Antibody recognition of the DNA polymerase III chi subunit

A tryptophan on a helix is the most distinctive residue of this site on the target, the chi subunit of DNA polymerase III from Pseudomonas aeruginosa. Around it lie acidic side chains, a short strand and a loop bearing a phenylalanine. The binder is an antibody Fv, numbered sequentially along each chain. Its residues are marked heavy or light, and all others belong to the target. Structures and binding changes alike come from a model's prediction of each interface, not from measurement.

Target sequence: MTRVDFYVIPSADPSARLQVACRLAEKAWRQGMQVYLHCADEAQRSELDGRLWSFRGEAFIPHSLAEEDAEAPVALGLGEPPGNHRDLLINLTLEAPGFVPNFSRVAELVVEEPAIRQAARDKFRFYREQGYPLQDHRLPRI

Starting sequence: VH: QVQLVQSGAEVKKPGASVKVSCKAFGYTSTSLLIHWVRQAPGQGLEWVGWIFLNGDFLRYAQKFQGRVTMTRDTSISTAYMELSRLRSDDTAVYYCARLLRSGSAALDSWGQGTMVTVSS VL: DIQMTQSPSSVSASVGDRVTIACQASQYISNMLNWYQQRPGKAPQLLIYKASTLQSGVPSRFSGSGSGTDFTLTINSLQPEDFATYYCQQASRSVLTFGGGTKLEIK

Here is the predicted structure of the unmutated complex.
């Protein structure tokens, strides 16, 4: 049963979601989970790609582009996830994708930017109407 | 089918700088990450650092911090490594290599190498 | 830094022999271990990644095994073109480290 978590970030900067996405992916990867980062566009995917290679000191988060290598524990894509990435969906797009039911968990990342906030309200309503268990988490200030 | 072609051999005096180029052919995607690895004559492989071609991300080996600068020109798919304040023990072949698929940290395509000789 | 220790530093063997090369990491690296072949005067070439996965085009006489800290490269039925130096490389950190190399000489 898919559970949906909304992470509310006290920042107006759209890029704040990228830092939180990397932290969630790292935590999930260390727990043995297969993670899909659903990116809005190629520029956002490229930025995440670079962040994951140098995320924490000498450590990196093993990852790949979804269309290049499905064996990595973290995959970055613009469309459909690889079939083996089913544990955590981190959604960085403005819409709820059709493959939400394929995942055990979905993370929605919300900042104070108007378009993202409005999309988050629309997605929250959609998930509730579909019967998904929902929870929100308010993250500490920067 | 990525090919990496490096600039030609260099002879330098101690205290000078050298800039080696690495041009990628047959690959222009957003996942191109270039490692620099050197090999002194008769010695093993020593990692120098990496640079991501599609963003402002890089890492230098601690040994080279303060003497190495890595840059890129994405319009011509080229990475550069500059090493300053050269010493005789910087004499080596300098290789660039591409990261095999972003999840494995393996180097699957290597340039031909650039010999840098530092002598008085 | 994670130190990589290879043994032996050199080995002599005949065509057709089985050769085994060991690599030990100073810290746990799971399966994040790669093997390279370097022929004299040439750049290194990737043989094996993630401890046991053969790179495309690598003959099946090469195999890799191990996990954690202890890893092995095996060459079954040694061929003349296998005369080279072999390096292991840990890939569990964004800082790469290589073993000291094992020179394989054909008797």

At the start, heavy L33, W50 and L99 rest against target W53, while heavy F52 and F57 cover the adjoining helix and light CDR-L3 meets target E58 and F60. Each variant is made from, and compared with, the best design so far, called the parent sequence.

Variant 1. Heavy S31T+F57E is combined with light S92E. Heavy S31 hydrogen-bonds to D49, heavy F57 lies across E47, G50 and R51, and light S92 grazes F60. The predicted change in binding is a large decrease. No reliable pose emerges, but adding carboxylates near an acidic surface while removing an aromatic ring is a plausible cause.

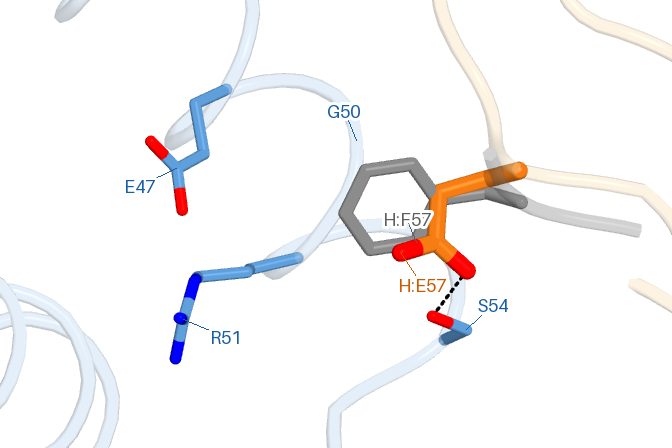
Heavy F57E is shown near target E47, G50 and R51, with the old side chain gray, the new one orange and target residues blue. These views use one predicted model apiece and draw its polar contacts as dashes; the text follows the consensus of the predictions, so the two can differ.

Variant 2. Light A91I+R93Y+V95I alters CDR-L3, where light A91 skims F60, light R93 skims E58 and F60, and light V95 leans on E58. This set is predicted to underperform the parent sequence by far. The model cannot place the antibody with confidence, perhaps because the bulkier side chains distort the loop.

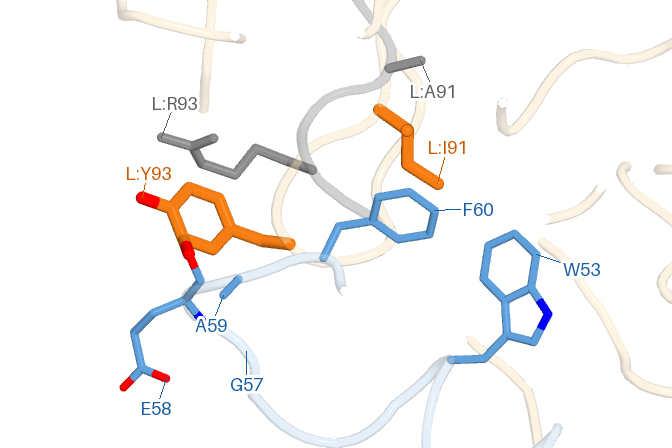
Light R93Y+A91I is shown beside target W53, E58 and F60.

Variant 3. Heavy A106T accompanies light S94N+V95P. Heavy A106 has no lasting target contact, light S94 hydrogen-bonds to the E58 backbone and touches F60, and light V95 sits against E58. Evaluated for binding, the variant is computed to be unfavorable. Light N94 keeps the bond between backbones and the F60 contact, but light P95 lets go of E58. That loss, or proline's constraint on the loop, may outweigh new heavy-chain contacts with S46 and E68.

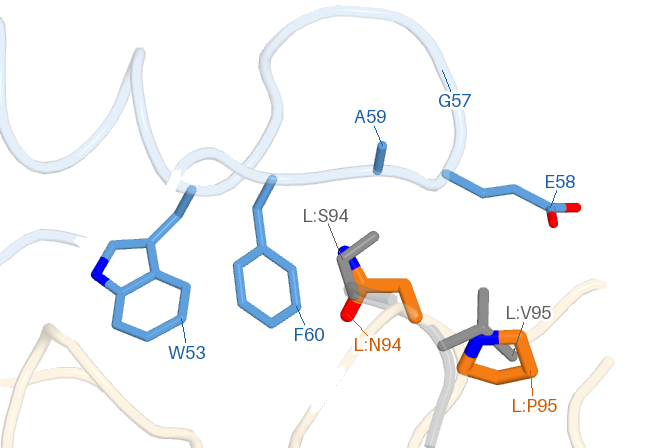
Light S94N+V95P is shown with target W53 and the loop from G57 to F60.

Variant 4. Heavy R101Y is paired with light S94N. Heavy R101, in CDR-H3, only brushes E68 and D69, while light S94 holds the E58 backbone and touches F60. The prediction amounts to a large improvement, and both edits are carried forward. Heavy Y101 settles against D49 and S64, and light N94 hydrogen-bonds to the backbone of W53 and G57 as well as E58. The ring probably supplies a broader packing surface, and the amide reaches farther than a serine hydroxyl, though their contributions cannot be separated.

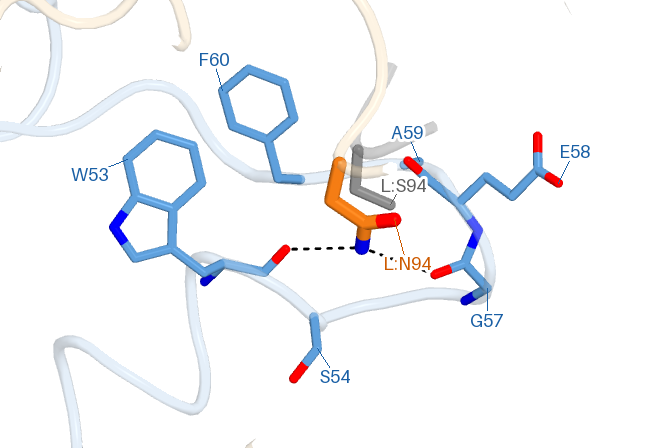
Light S94N is shown among target W53, G57, E58 and A59.

Variant 5. Heavy A105P joins light M32Y+R93S. In the new parent sequence, heavy A105 touches W53, light M32 in CDR-L1 grazes F60, and light R93 rests on E58. The model expects binding to rise slightly, and all three edits are kept. Heavy P105 contacts both W53 and F60, light Y32 just reaches P62, and light S93 stays against E58. Heavy Y101 shifts from S64 to W53, P62 and H63. Proline often packs well against aromatic rings, which may contribute to the small gain.

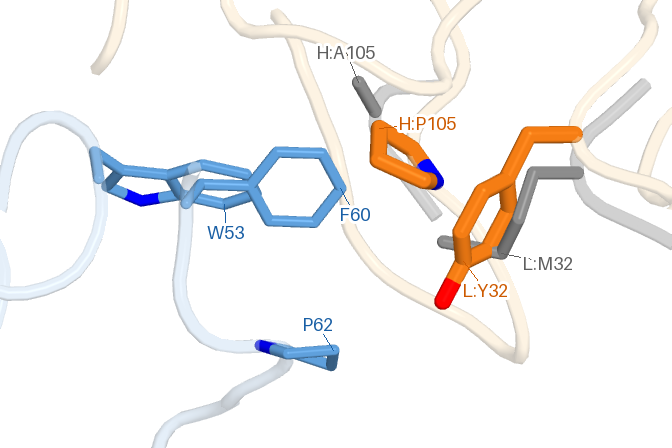
Heavy A105P and light M32Y are shown with target W53, F60 and P62.

Variant 6. Heavy L33N+L99P comes with light A91G. Both leucines, in CDR-H1 and CDR-H3 respectively, press on W53, and light A91 skims F60. The modelled binding verdict is favorable, and these edits enter the parent sequence. Heavy N33 still touches W53, heavy P99 makes no lasting contact, and light G91 remains at the edge of F60. Target W53 gains heavy W50 as a partner and loses heavy Y101 and P105, while heavy Y101 moves onto S64 and E68. The benefit may be indirect, with smaller side chains letting the loops reseat.

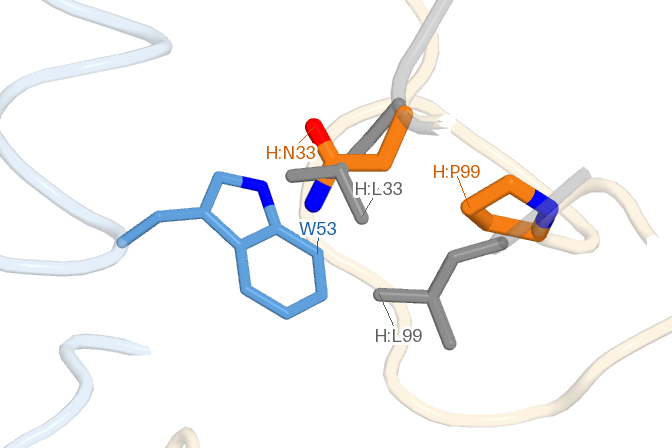
Heavy L33N+L99P is shown around target W53.

Variant 7. Heavy N33L and light G91A+N94S restore starting residues. Heavy N33 touches W53, light G91 grazes F60, and light N94 hydrogen-bonds to the backbone of W53, G57, E58 and A59. The predicted change in binding is a decrease. Heavy L33 and light A91 make much the same contacts as before, but light S94 lacks the bonds to G57 and A59. Serine's shorter reach is the likeliest explanation, although that edit is not tested alone.

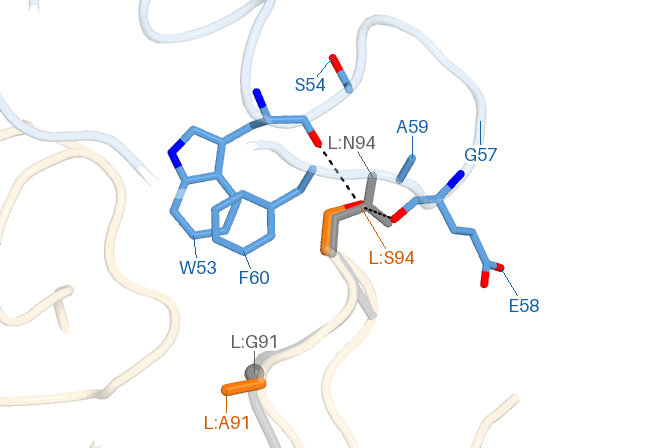
Light N94S+G91A is shown near target W53, G57, A59 and F60.

Variant 8. Heavy F52H+S102D is combined with light K50H. Heavy F52 covers D49 and G50, heavy S102 hydrogen-bonds to W53 and E68 and touches L65, and light K50 just reaches E71. The set is predicted to fall far short of the parent sequence. Its pose is too uncertain to give contacts, but an aspartate at heavy 102 would presumably repel E68, which the serine can bond to.

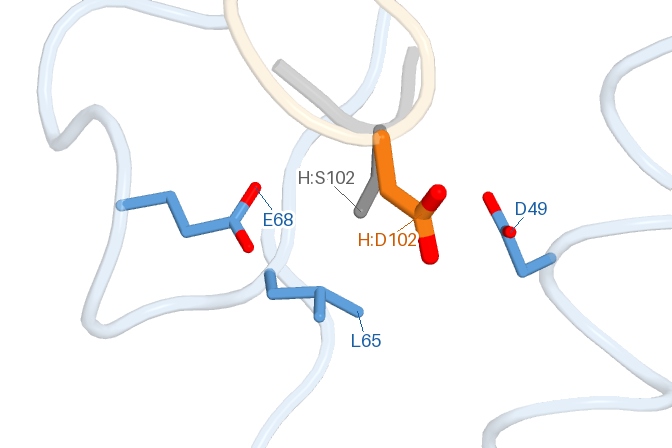
Heavy S102D is shown with target D49, L65 and E68.

Variant 9. Heavy S102F and light N94Y replace the serine bonded to W53 and E68 and the asparagine bonded along the target's loop backbone. Assessed for binding, the pair is computed to be strongly unfavorable. The model finds no dependable arrangement of the complex. Large rings probably cannot fit where these compact polar residues approach the target closely.

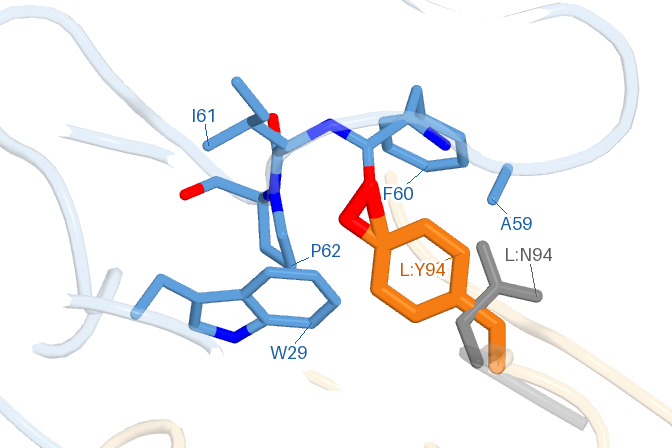
Light N94Y is shown near target W29, F60 and P62, with the old binder laid onto the new pose.

Variant 10. Heavy L53H+F57W changes CDR-H2, where heavy L53 has no consistent partner and heavy F57 lies on G50 and R51. In sum, the prediction is a probable setback, and the edits are dropped. Heavy H53 gains a hydrogen bond to S46, while heavy W57 covers E47 and G50 but leaves R51. Losing the contact between ring and arginine may matter, though the contacts do not clearly explain the result.

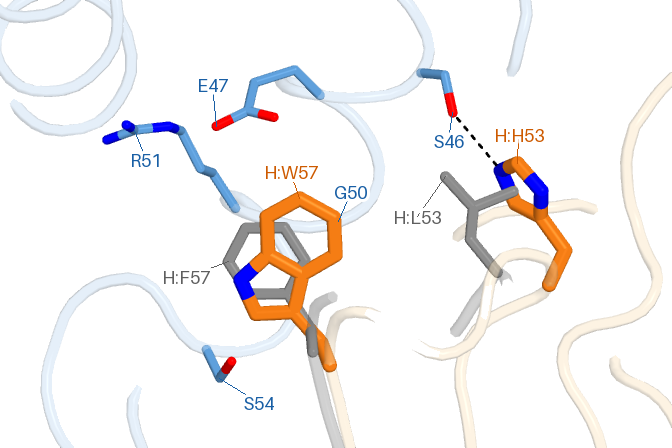
Heavy F57W+L53H is shown along target S46, E47, G50 and R51.

Variant 11. Heavy H35D+G103Q accompanies light S93Q. Heavy H35 sits against W53, heavy G103 pairs its backbone with that of H63, and light S93 brushes E58 and F60. The model expects binding to fall sharply. With no trustworthy pose, the reason is conjecture: aspartate may bury a charge beside W53, and glutamine may obstruct the close approach that glycine allows.

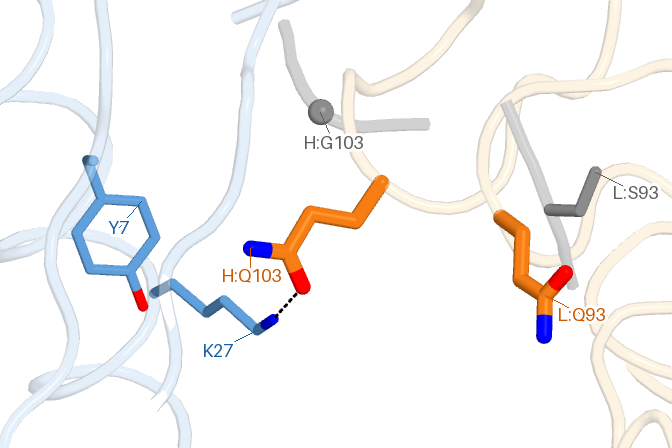
Heavy G103Q and light S93Q are shown with target Y7 and K27, with the old binder laid onto the new pose.

Variant 12. Heavy N33T+Y101N joins light G91F. Heavy N33 touches W53, heavy Y101 spreads over H63, S64, E68, A70 and A72, and light G91 skims F60. The computed verdict on binding is strongly unfavorable. The complex cannot be modelled reliably. Asparagine is probably too small to cover the tyrosine's patch, and phenylalanine may crowd CDR-L3.

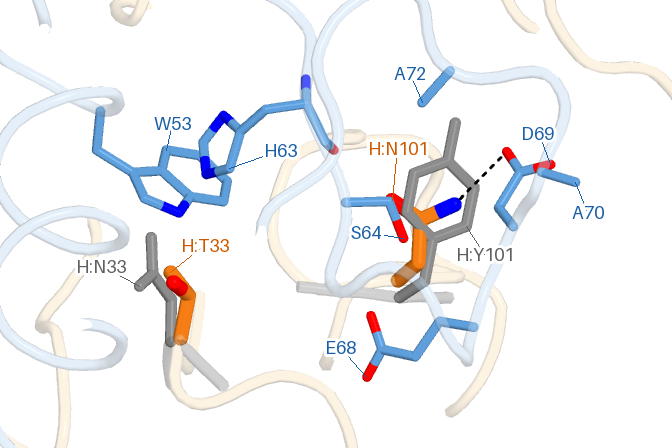
Heavy Y101N+N33T is shown with target W53, H63, S64 and E68.

Variant 13. Heavy N33L+Y101R comes with light N94G. Heavy N33 meets W53, heavy Y101 covers the patch from H63 to A72, and light N94 holds the target's loop backbone. The predicted change in binding is a large decrease. Heavy L33 retains W53, and heavy R101 bonds to the E68 backbone and forms a salt bridge with D69, but leaves the strand uncovered. Light G94 merely grazes F60, and heavy S102 loses hydrogen bonds to W53 and E68. The new charge pair apparently cannot repay these losses.

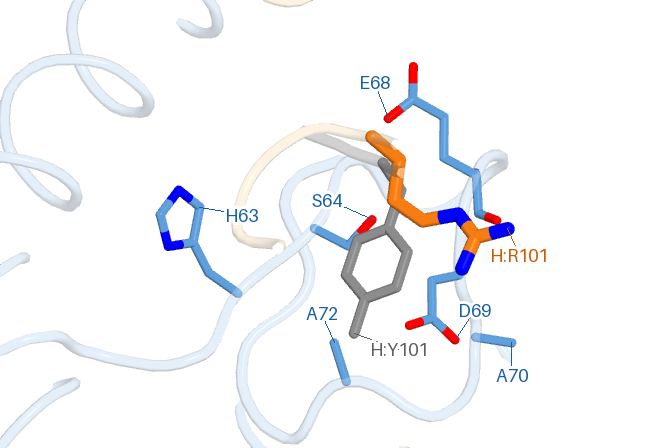
Heavy Y101R is shown beside target H63, S64, E68 and D69.

Variant 14. Heavy A106T is paired with light S93T. Heavy A106 makes no lasting contact, and light S93 only brushes E58 and F60. The pair is predicted roughly to match the parent sequence, which is retained. Heavy T106 also lacks a steady partner, light T93 leans on E58, and heavy N54 and S102 add hydrogen bonds to S46 and L65 respectively. Both edited positions seem peripheral enough to accept a threonine.

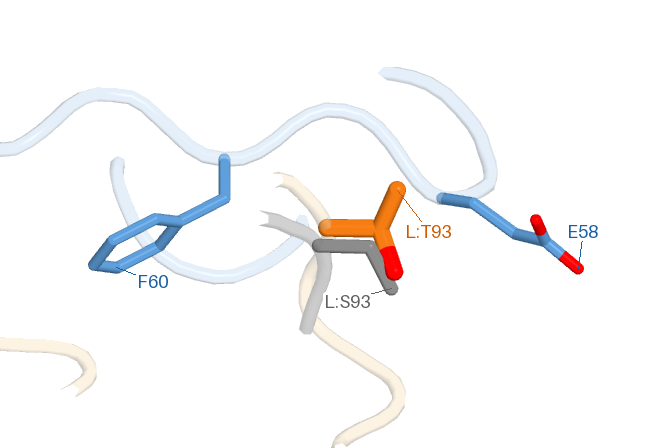
Light S93T is shown next to target E58 and F60.

Variant 15. Heavy S31H+S102G is combined with light N94G. Heavy S31 grazes S46 and D49, heavy S102 bonds to W53 and E68, and light N94 bonds to the backbone of W53 and G57 through A59. Judged for binding, the set is predicted to be highly unfavorable. No convincing pose results. The glycines remove hydrogen-bonding side chains and may loosen both CDR3 loops, while the histidine's part is unknown.

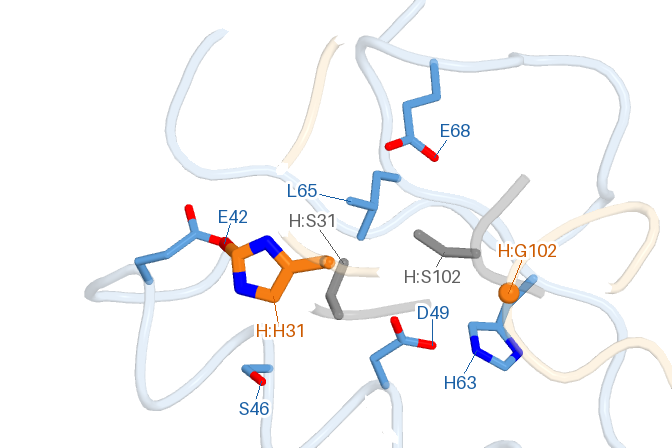
Heavy S102G+S31H is shown with target S46, D49, L65 and E68.

Variant 16. Heavy N33Q+Y101R and light N94G replace, in turn, residues that meet W53, the patch from H63 to A72, and the loop backbone. Overall, the model predicts a major setback. The probable causes are those of variant 13, but here even the pose is uncertain. Since only heavy 33 differs, glutamine may fit beside W53 less well than leucine does in this background.

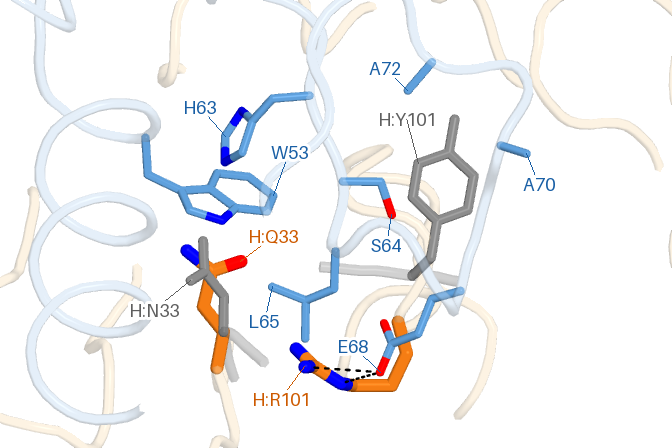
Heavy Y101R+N33Q is shown near target W53, H63, S64 and E68.

Variant 17. Heavy F57Y accompanies light S93N. Heavy F57 rests on G50 and R51, and light S93 skims E58 and F60. The model expects binding to hold about level, and the parent sequence stands. Heavy Y57 keeps G50 and R51 and adds a hydrogen bond to E47, light N93 touches E58, and heavy Y101 slips off E68. The added bond may bring little because surface groups can bond to water instead.

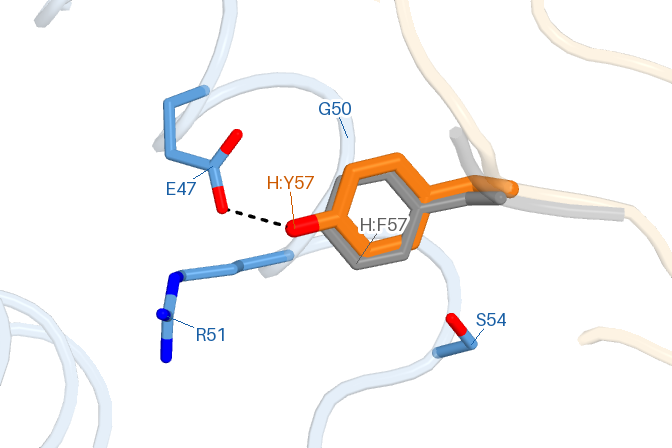
Heavy F57Y is shown against target E47, G50 and R51.

The best design is variant 6, which has a confidently modelled interface and is predicted to bind far better than the start. It carries heavy L33N+L99P+R101Y+A105P and light M32Y+A91G+R93S+S94N.

Final sequence: VH: QVQLVQSGAEVKKPGASVKVSCKAFGYTSTSLNIHWVRQAPGQGLEWVGWIFLNGDFLRYAQKFQGRVTMTRDTSISTAYMELSRLRSDDTAVYYCARPLYSGSPALDSWGQGTMVTVSS VL: DIQMTQSPSSVSASVGDRVTIACQASQYISNYLNWYQQRPGKAPQLLIYKASTLQSGVPSRFSGSGSGTDFTLTINSLQPEDFATYYCQQGSSNVLTFGGGTKLEIK

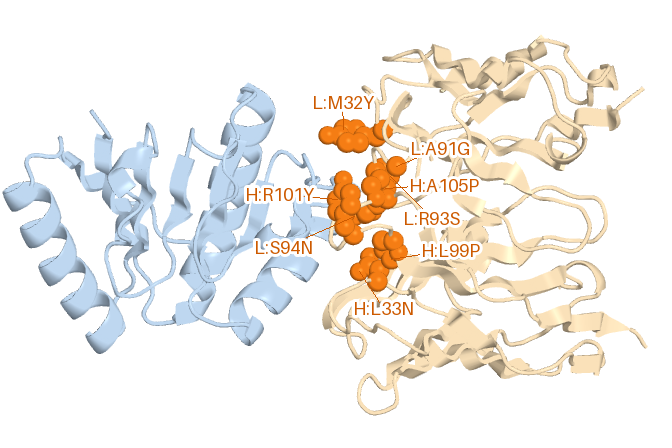
The whole final complex is shown with the target pale blue, the binder pale orange and side chains that differ from the start as orange spheres.

The predictions favor a binder that surrounds W53, here with heavy N33, H35 and W50, and grips the target backbone nearby. The strongest evidence, though drawn from grouped edits, points to a tyrosine ring at heavy 101 over the patch from H63 to A72, and an asparagine amide at light 94 along G57 to A59. Small residues appear to suit the rest of that CDR-H3 turn, with heavy S102 bonding to E68 and heavy G103 pairing with H63. Aromatic rings at heavy 52 and 57 cover the helix, with phenylalanine or tyrosine acceptable at the latter, while heavy P105 and light V95 offer compact nonpolar surfaces to F60 and E58. Heavy 106 and light 93 tolerate modest polar changes. The predictions disfavor sets of edits that add acidic residues against this acidic site, put bulk at light 91 or heavy 102 and 103, or give up heavy Y101 and light N94, even when a salt bridge is gained in return.